The site on this PilZ domain-containing protein from Elstera cyanobacteriorum posed a mixed chemical problem. Its strands placed hydrophobic side chains among charged ones, beside a largely polar loop, so a binder had to cover nonpolar surface while finding partners for the polar groups it buried.

Target sequence: MAFSQRATRRYAGTANTPYNRHDKRYRDPVLRLDIGGRLYDTEDWGLGGFRVAGFRAPFTVGDHIDGIILNDTGSPAGRFTVQLVSTGGADTPARFRFHQLSDAAFELLQGYVLRPQ

Starting nanobody (VHH): QVQLVESGGGLVQAGGSLRLSCAASGFTSDDYHIAWYRQAPGKEREWVAAINMKTGTIRYADSVKGRFTISRDNAKNTVYLQMNSLKPEDTAVYYCNVIEKVAPGIWERYWGQGTQVTVSA

Predicted complex (target, then binder):
């Protein structure tokens, strides 16, 4: 199934509203991510993006990077693209904003977010 | 360092069977996953099946469910992929892949060199 342009993207943000203004952040469950070929666990995440510690890769702030959410066998569970917002440092996690989420990735994340309270 | 050696590939007629082996060594922890990926000419490498070696959980790609079975021999640190009812579409280089937890929150990924599987019509 192809994404039509940005009008059909499956993330919580919209062009008219700062997505991250009202996003909740989740420390649990920890997501395991393949970002540009390297593996990271999330410090926290929400529908607008995530933070990871120890990010090291030859990317520049603003770059778009392909990624994959992995499940409990380390197998691909959903594809995404992110924009690198901040590289972080030794004591500060790198920050990423989702650019696109595949249907599988969105359904996975939305499932965690929509659990009954 | 983790070393991975795939074997068991070959040429087989459609409808036939093959068993692939992934012999793994050099782990530094007991928390790792072994997976099979495959890559056909001109295509991206795709995930096929995986086993979490710590918990025993097994998962399959939809395209191979019911035809492929992953199993393990813990004494030999070897994982097998039994491939039955093979189709020409299964023709690919099959790769063993490991993801190992090397520290809290830190994982490493390793690849084997691959073994060719060719399924003739």
């Amino acid at each position: 199934m192809a994404f039509s342009q940005r009008a059909t993207r499956r993330y919580a943000g919209t062009a008219n509203t700062p997505y991250n203004r009202h996003d909740k952040r989740y420390r649990d469950p920890v997501l395991r991510l393949d970002i540009g070929g390297r593996l990271y666990d999330t410090e926290d995440w929400g529908l607008g993006g995530f933070r990871v510690a120890g990010f090291r890769a030859p990317f520049t702030v603003g770059d778009h990077i392909d990624g994959i959410i992995l499940n409990d066998t380390g197998s691909p569970a959903g594809r995404f693209t992110v924009q690198l917002v901040s590289t972080g440092g030794a004591d500060t996690p790198a920050r990423f904003r989702f650019h696109q989420l595949s249907d599988a990735a969105f359904e996975l994340l939305q499932g965690y977010v929509l659990r009954p309270q | 360092q983790v070393q991975l050696v795939e074997s068991g590939g070959g040429l087989v007629q459609a409808g036939g069977s093959l068993r692939l082996s992934c012999a793994a060594s050099g782990f530094t922890s007991d928390d790792y996953h072994i997976a099979w990926y495959r890559q056909a000419p001109g295509k991206e490498r795709e995930w096929v099946a995986a086993i979490n070696m710590k918990t025993g959980t097994i998962r399959y790609a939809d395209s191979v469910k019911g035809r492929f079975t992953i199993s393990r021999d813990n004494a030999k640190n070897t994982v097998y992929l039994q491939m039955n009812s093979l189709k020409p579409e299964d023709t690919a280089v099959y790769y063993c892949n490991v993801i190992e937890k090397v520290a809290p929150g830190i994982w490493e990924r390793y690849w084997g060199q691959g073994t060719q599987v060719t399924v003739s019509a």

All structures and outcomes here were computed, and none was measured. Numbering is sequential along each chain and follows no antibody scheme. Each trial made substitutions in the reference, meaning the best binder so far.

## Trial 1: T57->G and G105->L

Binder T57 in CDR2 rested on target T73, while G105 in CDR3 grazed target D41. The pair was flagged for a large predicted affinity loss and dropped. No reliable pose emerged. Lost packing at 57 or crowding at 105 could have been responsible.

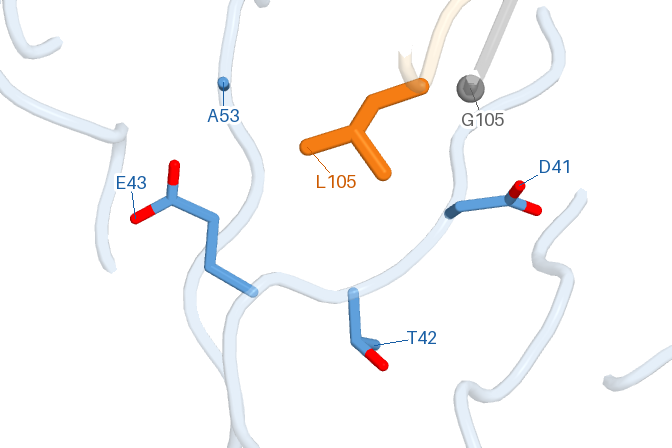
G105->L near target D41, E43 and A53, with the old side chain gray, the new one orange and target residues blue. Throughout, dashed lines are the polar contacts of just the one model drawn; the text goes by what most predictions agree on, which may be fewer bonds.

## Trial 2: I99->L

Binder I99 in CDR3 lay against target L39 and G74. For this binder, leucine was predicted to hinder binding, so isoleucine stayed. L99 touched the same residues, but binder H33 lost its hydrogen bond to the target D72 backbone. The different branching may have disturbed the fit nearby.

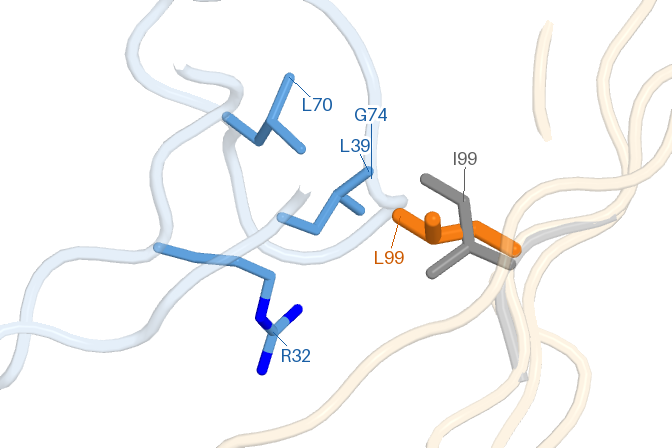
I99->L with target R32, L39, L70 and G74.

## Trial 3: R59->Q and R109->F

Binder R59 in CDR2 formed a salt bridge with target D72 and touched N71 and T73. R109 in CDR3 paired with target D34 and leaned on L39. Introducing both substitutions sharply lowered predicted affinity, and the reference stood. The variant could not be placed with confidence, plausibly because both charge pairs were removed.

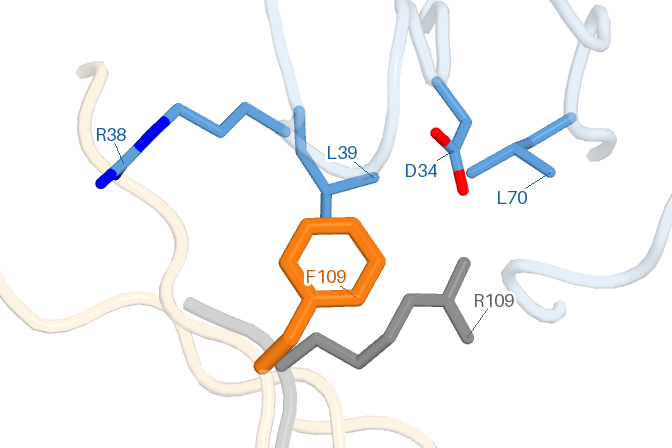
R109->F laid onto the reference pose, with target D34, R38 and L39.

## Trial 4: H33->N and V102->I

Binder H33 in CDR1 hydrogen-bonded to target R32 and the D72 backbone, and contacted T73 and G74. V102 in CDR3 had no lasting target contact. The variant gave a predicted affinity gain and became the reference. N33 kept those hydrogen bonds and added one to the target G74 backbone, while I102 remained uninvolved. Asparagine probably suited the loop backbone better, although neither substitution was tested alone.

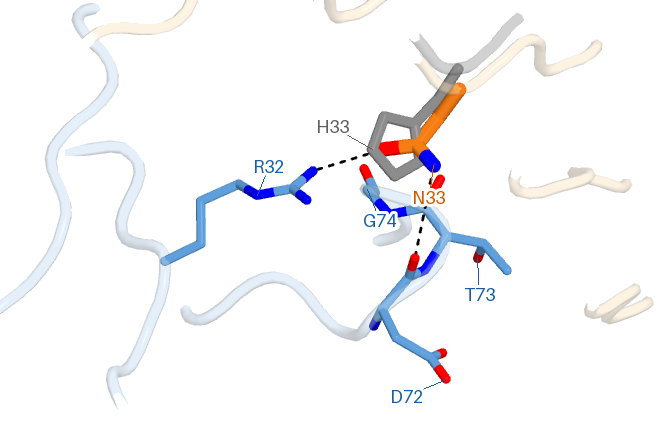
H33->N with target R32, D72, T73 and G74.

## Trial 5: I99->F

This substitution put a ring where binder I99 met target L39 and G74. It drew a flag for a large predicted affinity loss and was discarded. No dependable pose was found. Taken with the leucine result, this suggested a space sensitive to side-chain shape.

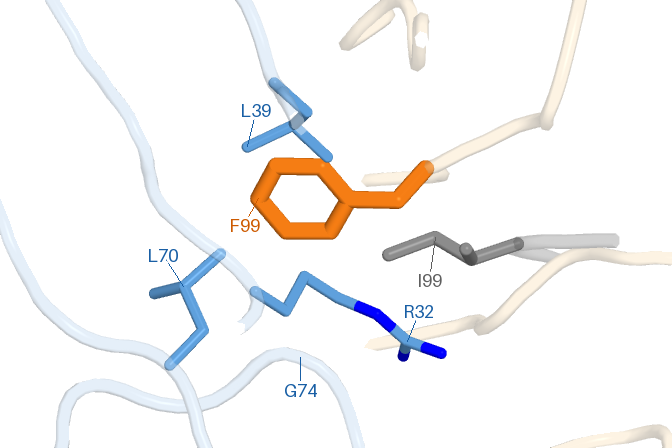
I99->F among target R32, L39, L70 and G74.

## Trial 6: W107->F

Binder W107 in CDR3 covered target R32, L39 and D41 and hydrogen-bonded to D41. Phenylalanine was predicted to hinder binding severely, and tryptophan was retained. The variant had no trustworthy pose. Its smaller ring lacked the indole NH, so both packing and hydrogen bonding probably suffered.

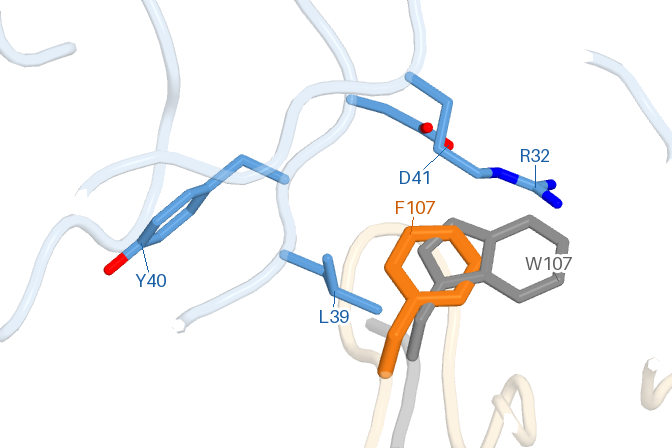
W107->F with target R32, L39, Y40 and D41.

## Trial 7: A50->Q

Binder A50 in CDR2 only brushed target T73 and S75. Introducing glutamine greatly lowered modelled affinity, so alanine stayed. Q50 made slight contact with target D72 and T73, and the pose shifted. Contacts appeared elsewhere, including a hydrogen bond from binder Y37 to the target T73 backbone, but binder N33 lost its bonds to target R32 and G74. The longer side chain apparently lacked room in the earlier pose.

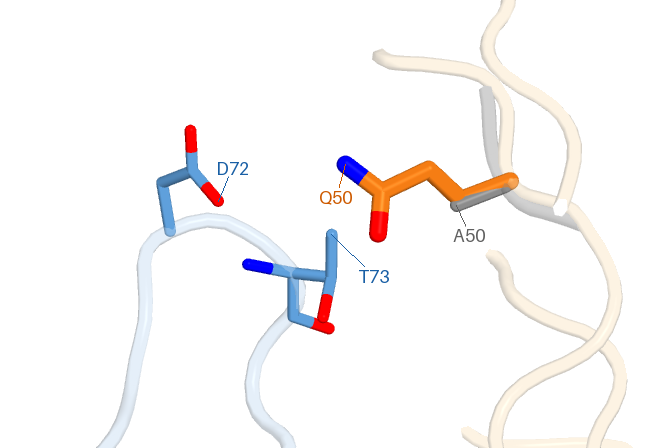
A50->Q near target D72 and T73, with the old binder laid onto the new pose.

## Trial 8: G105->N

Binder G105 lay just within reach of target Y40 and D41. The asparagine variant showed a predicted affinity gain and became the reference. Backbone-to-backbone hydrogen bonds now joined binder N105 to target D41 and binder W107 to target L39. Binder K101 gained a salt bridge to target D41 and binder I106 settled against target Y40, though binder N33 lost its bond to target G74. Replacing a flexible glycine may have steadied CDR3 along the target strand.

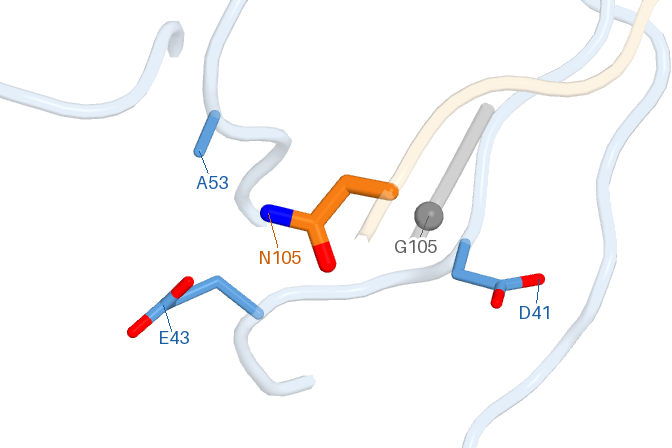
G105->N with target D41, E43 and A53.

## Trial 9: K101->Y and N105->K

Both binder residues held target D41, K101 by charge and N105 through the backbone. The pair was flagged for a steep predicted affinity loss and set aside. Y101 hydrogen-bonded to target R32 and K105 formed a salt bridge with target E43, but the backbone pairing with target L39 and D41 disappeared. The new contacts seemingly could not repay that loss and the missing K101 charge.

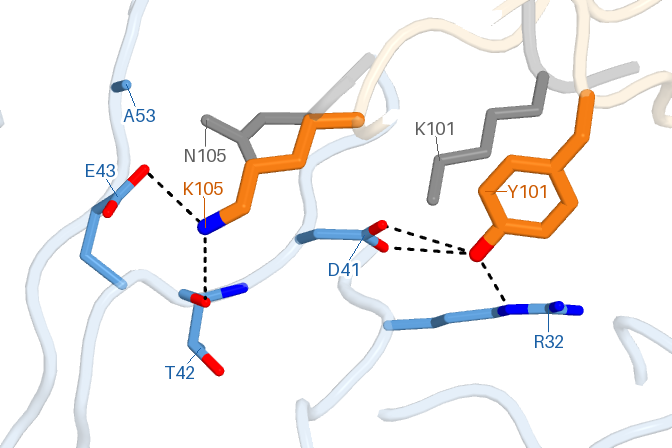
K101->Y and N105->K with target R32, D41 and E43.

## Trial 10: N52->D and I106->P

Binder N52 in CDR2 hydrogen-bonded to the target D72 backbone, and binder I106 rested on target Y40. Together the substitutions were predicted to hinder binding greatly, and neither was kept. No reliable pose resulted. Proline may have distorted CDR3, or aspartate may have been repelled by target D72.

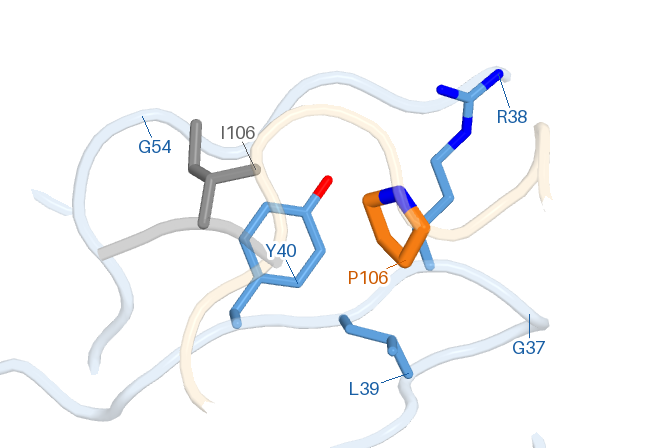
I106->P laid onto the reference pose, with target R38, L39 and Y40.

## Trial 11: N52->K and N105->G

These binder asparagines bonded to the target backbone at D72 and D41, respectively. Introducing lysine and glycine lowered predicted affinity substantially, leaving the reference unchanged. K52 touched target T73 but sat near the positive target R32. G105 only skimmed the strand, and binder K101 lost its salt bridge. Undoing the earlier gain at 105 likely contributed, while lysine's share was unclear.

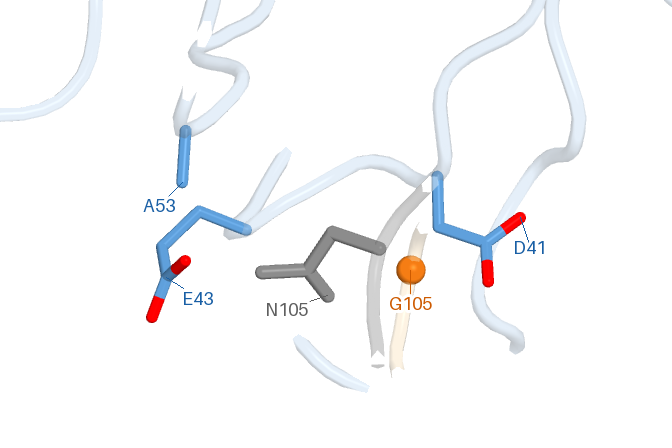
N105->G with target D41, E43 and A53.

## Trial 12: R59->E

This substitution reversed the binder charge paired with target D72. The variant showed a predicted affinity loss and was not adopted. E59 still lay against target N71 and T73, and hydrogen-bonded to T73 and S75. However, the salt bridge was gone and binder framework residue W47 lost its bond to target S75, which probably outweighed the additions.

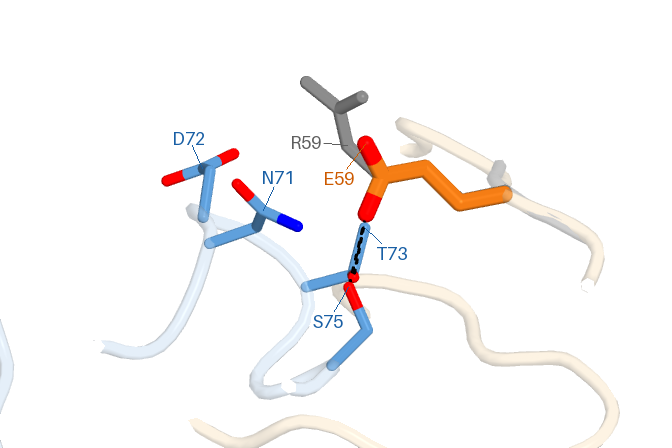
R59->E with target N71, D72, T73 and S75.

## Trial 13: N52->R and P104->S

Binder N52 touched target T73 and bonded to the D72 backbone, while P104 in CDR3 scarcely reached target D41. The pair was flagged for a predicted affinity gain and became the reference. R52 kept the packing, gave up the bond and approached the like-charged target R32. S104 remained marginal, and binder N33 gained a bond to the target T73 backbone. These contacts did not clearly explain the gain or assign it to either substitution.

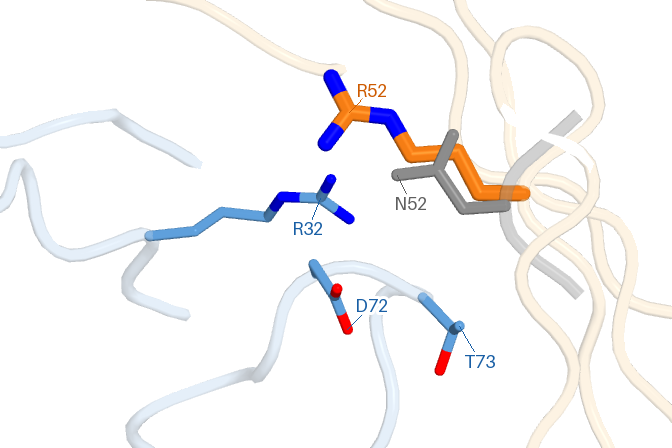
N52->R with target R32, D72 and T73.

## Trial 14: N33->T and R59->N

Binder N33 bonded to target R32 and the backbone of D72 and T73, while binder R59 paired with target D72. For this binder, the substitutions were expected to hinder binding severely and were rejected. The pose was uncertain. Either shorter side chain may have failed to reach its partners.

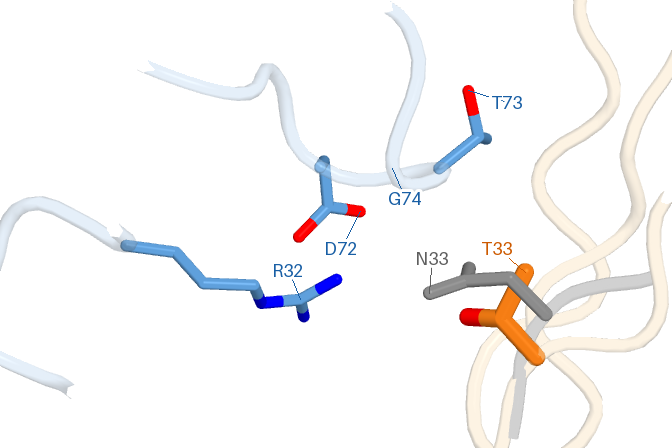
N33->T with target R32, D72, T73 and G74.

## Trial 15: R109->Y

Binder R109 bridged to target D34 and lay across target L39. Introducing tyrosine sharply lowered computed affinity, so arginine stayed. No convincing pose was obtained. A neutral ring presumably could not replace a side chain that supplied both charge and packing.

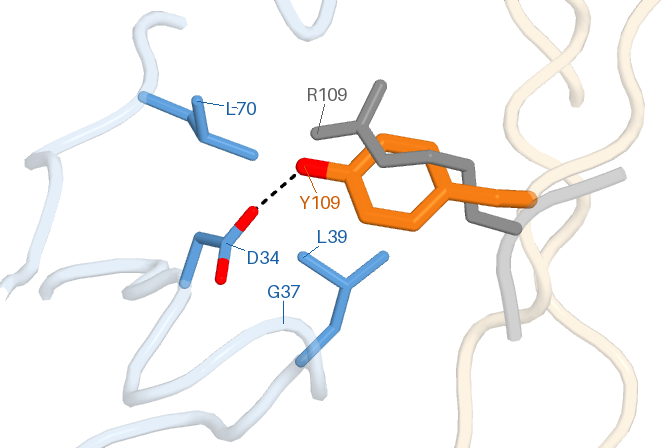
R109->Y with target D34, G37, L39 and L70.

## Trial 16: N33->D and N105->Y

Binder N33 linked target R32 with the loop backbone, and binder N105 bonded to the backbone of target D41 and A53. The variant gave a predicted affinity loss and was not kept. D33 formed a salt bridge with target R32 but lost its backbone bonds. Y105 kept the bond to target D41 and merely packed against A53. Either loss of hydrogen bonding could have mattered.

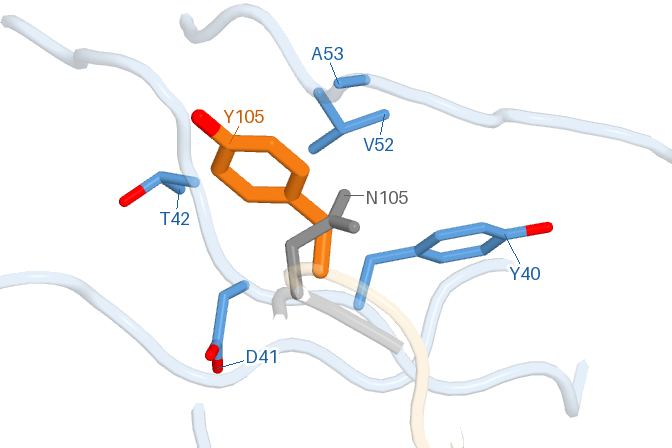
N105->Y with target Y40, D41, V52 and A53.

## The resulting design

The best design came from trial 13 and carried H33->N, N52->R, V102->I, P104->S and G105->N. It was predicted to bind far better than the start, with a confidently modelled interface.

Final sequence: QVQLVESGGGLVQAGGSLRLSCAASGFTSDDYNIAWYRQAPGKEREWVAAIRMKTGTIRYADSVKGRFTISRDNAKNTVYLQMNSLKPEDTAVYYCNVIEKIASNIWERYWGQGTQVTVSA

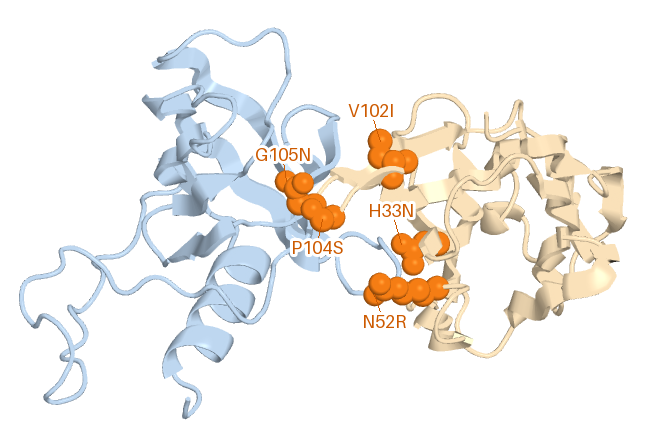
The whole final complex, with the target pale blue, the binder pale orange and side chains that differ from the start as orange spheres.

Along the target strands, the predictions favored a CDR3 whose backbone paired with target L39 and D41, supported by asparagine at binder position 105. They preferred isoleucine at 99, tryptophan at 107 and arginine at 109, the last facing target D34. Binder K101 and I106 added charge pairing and packing, though neither was changed alone.

At the target loop, the favored design had an amide at binder position 33 that could both donate and accept hydrogen bonds, a small residue at 50, and arginine at 59 opposite target D72. Binder W47, R52 and T57 supplied packing. The individual value of binder R52, I102 and S104 remained unresolved. The predictions argued against phenylalanine at 99 or 107, a long side chain at 50, removing the positive charges facing the target's aspartates, and trading backbone pairing along the strand for new side-chain contacts.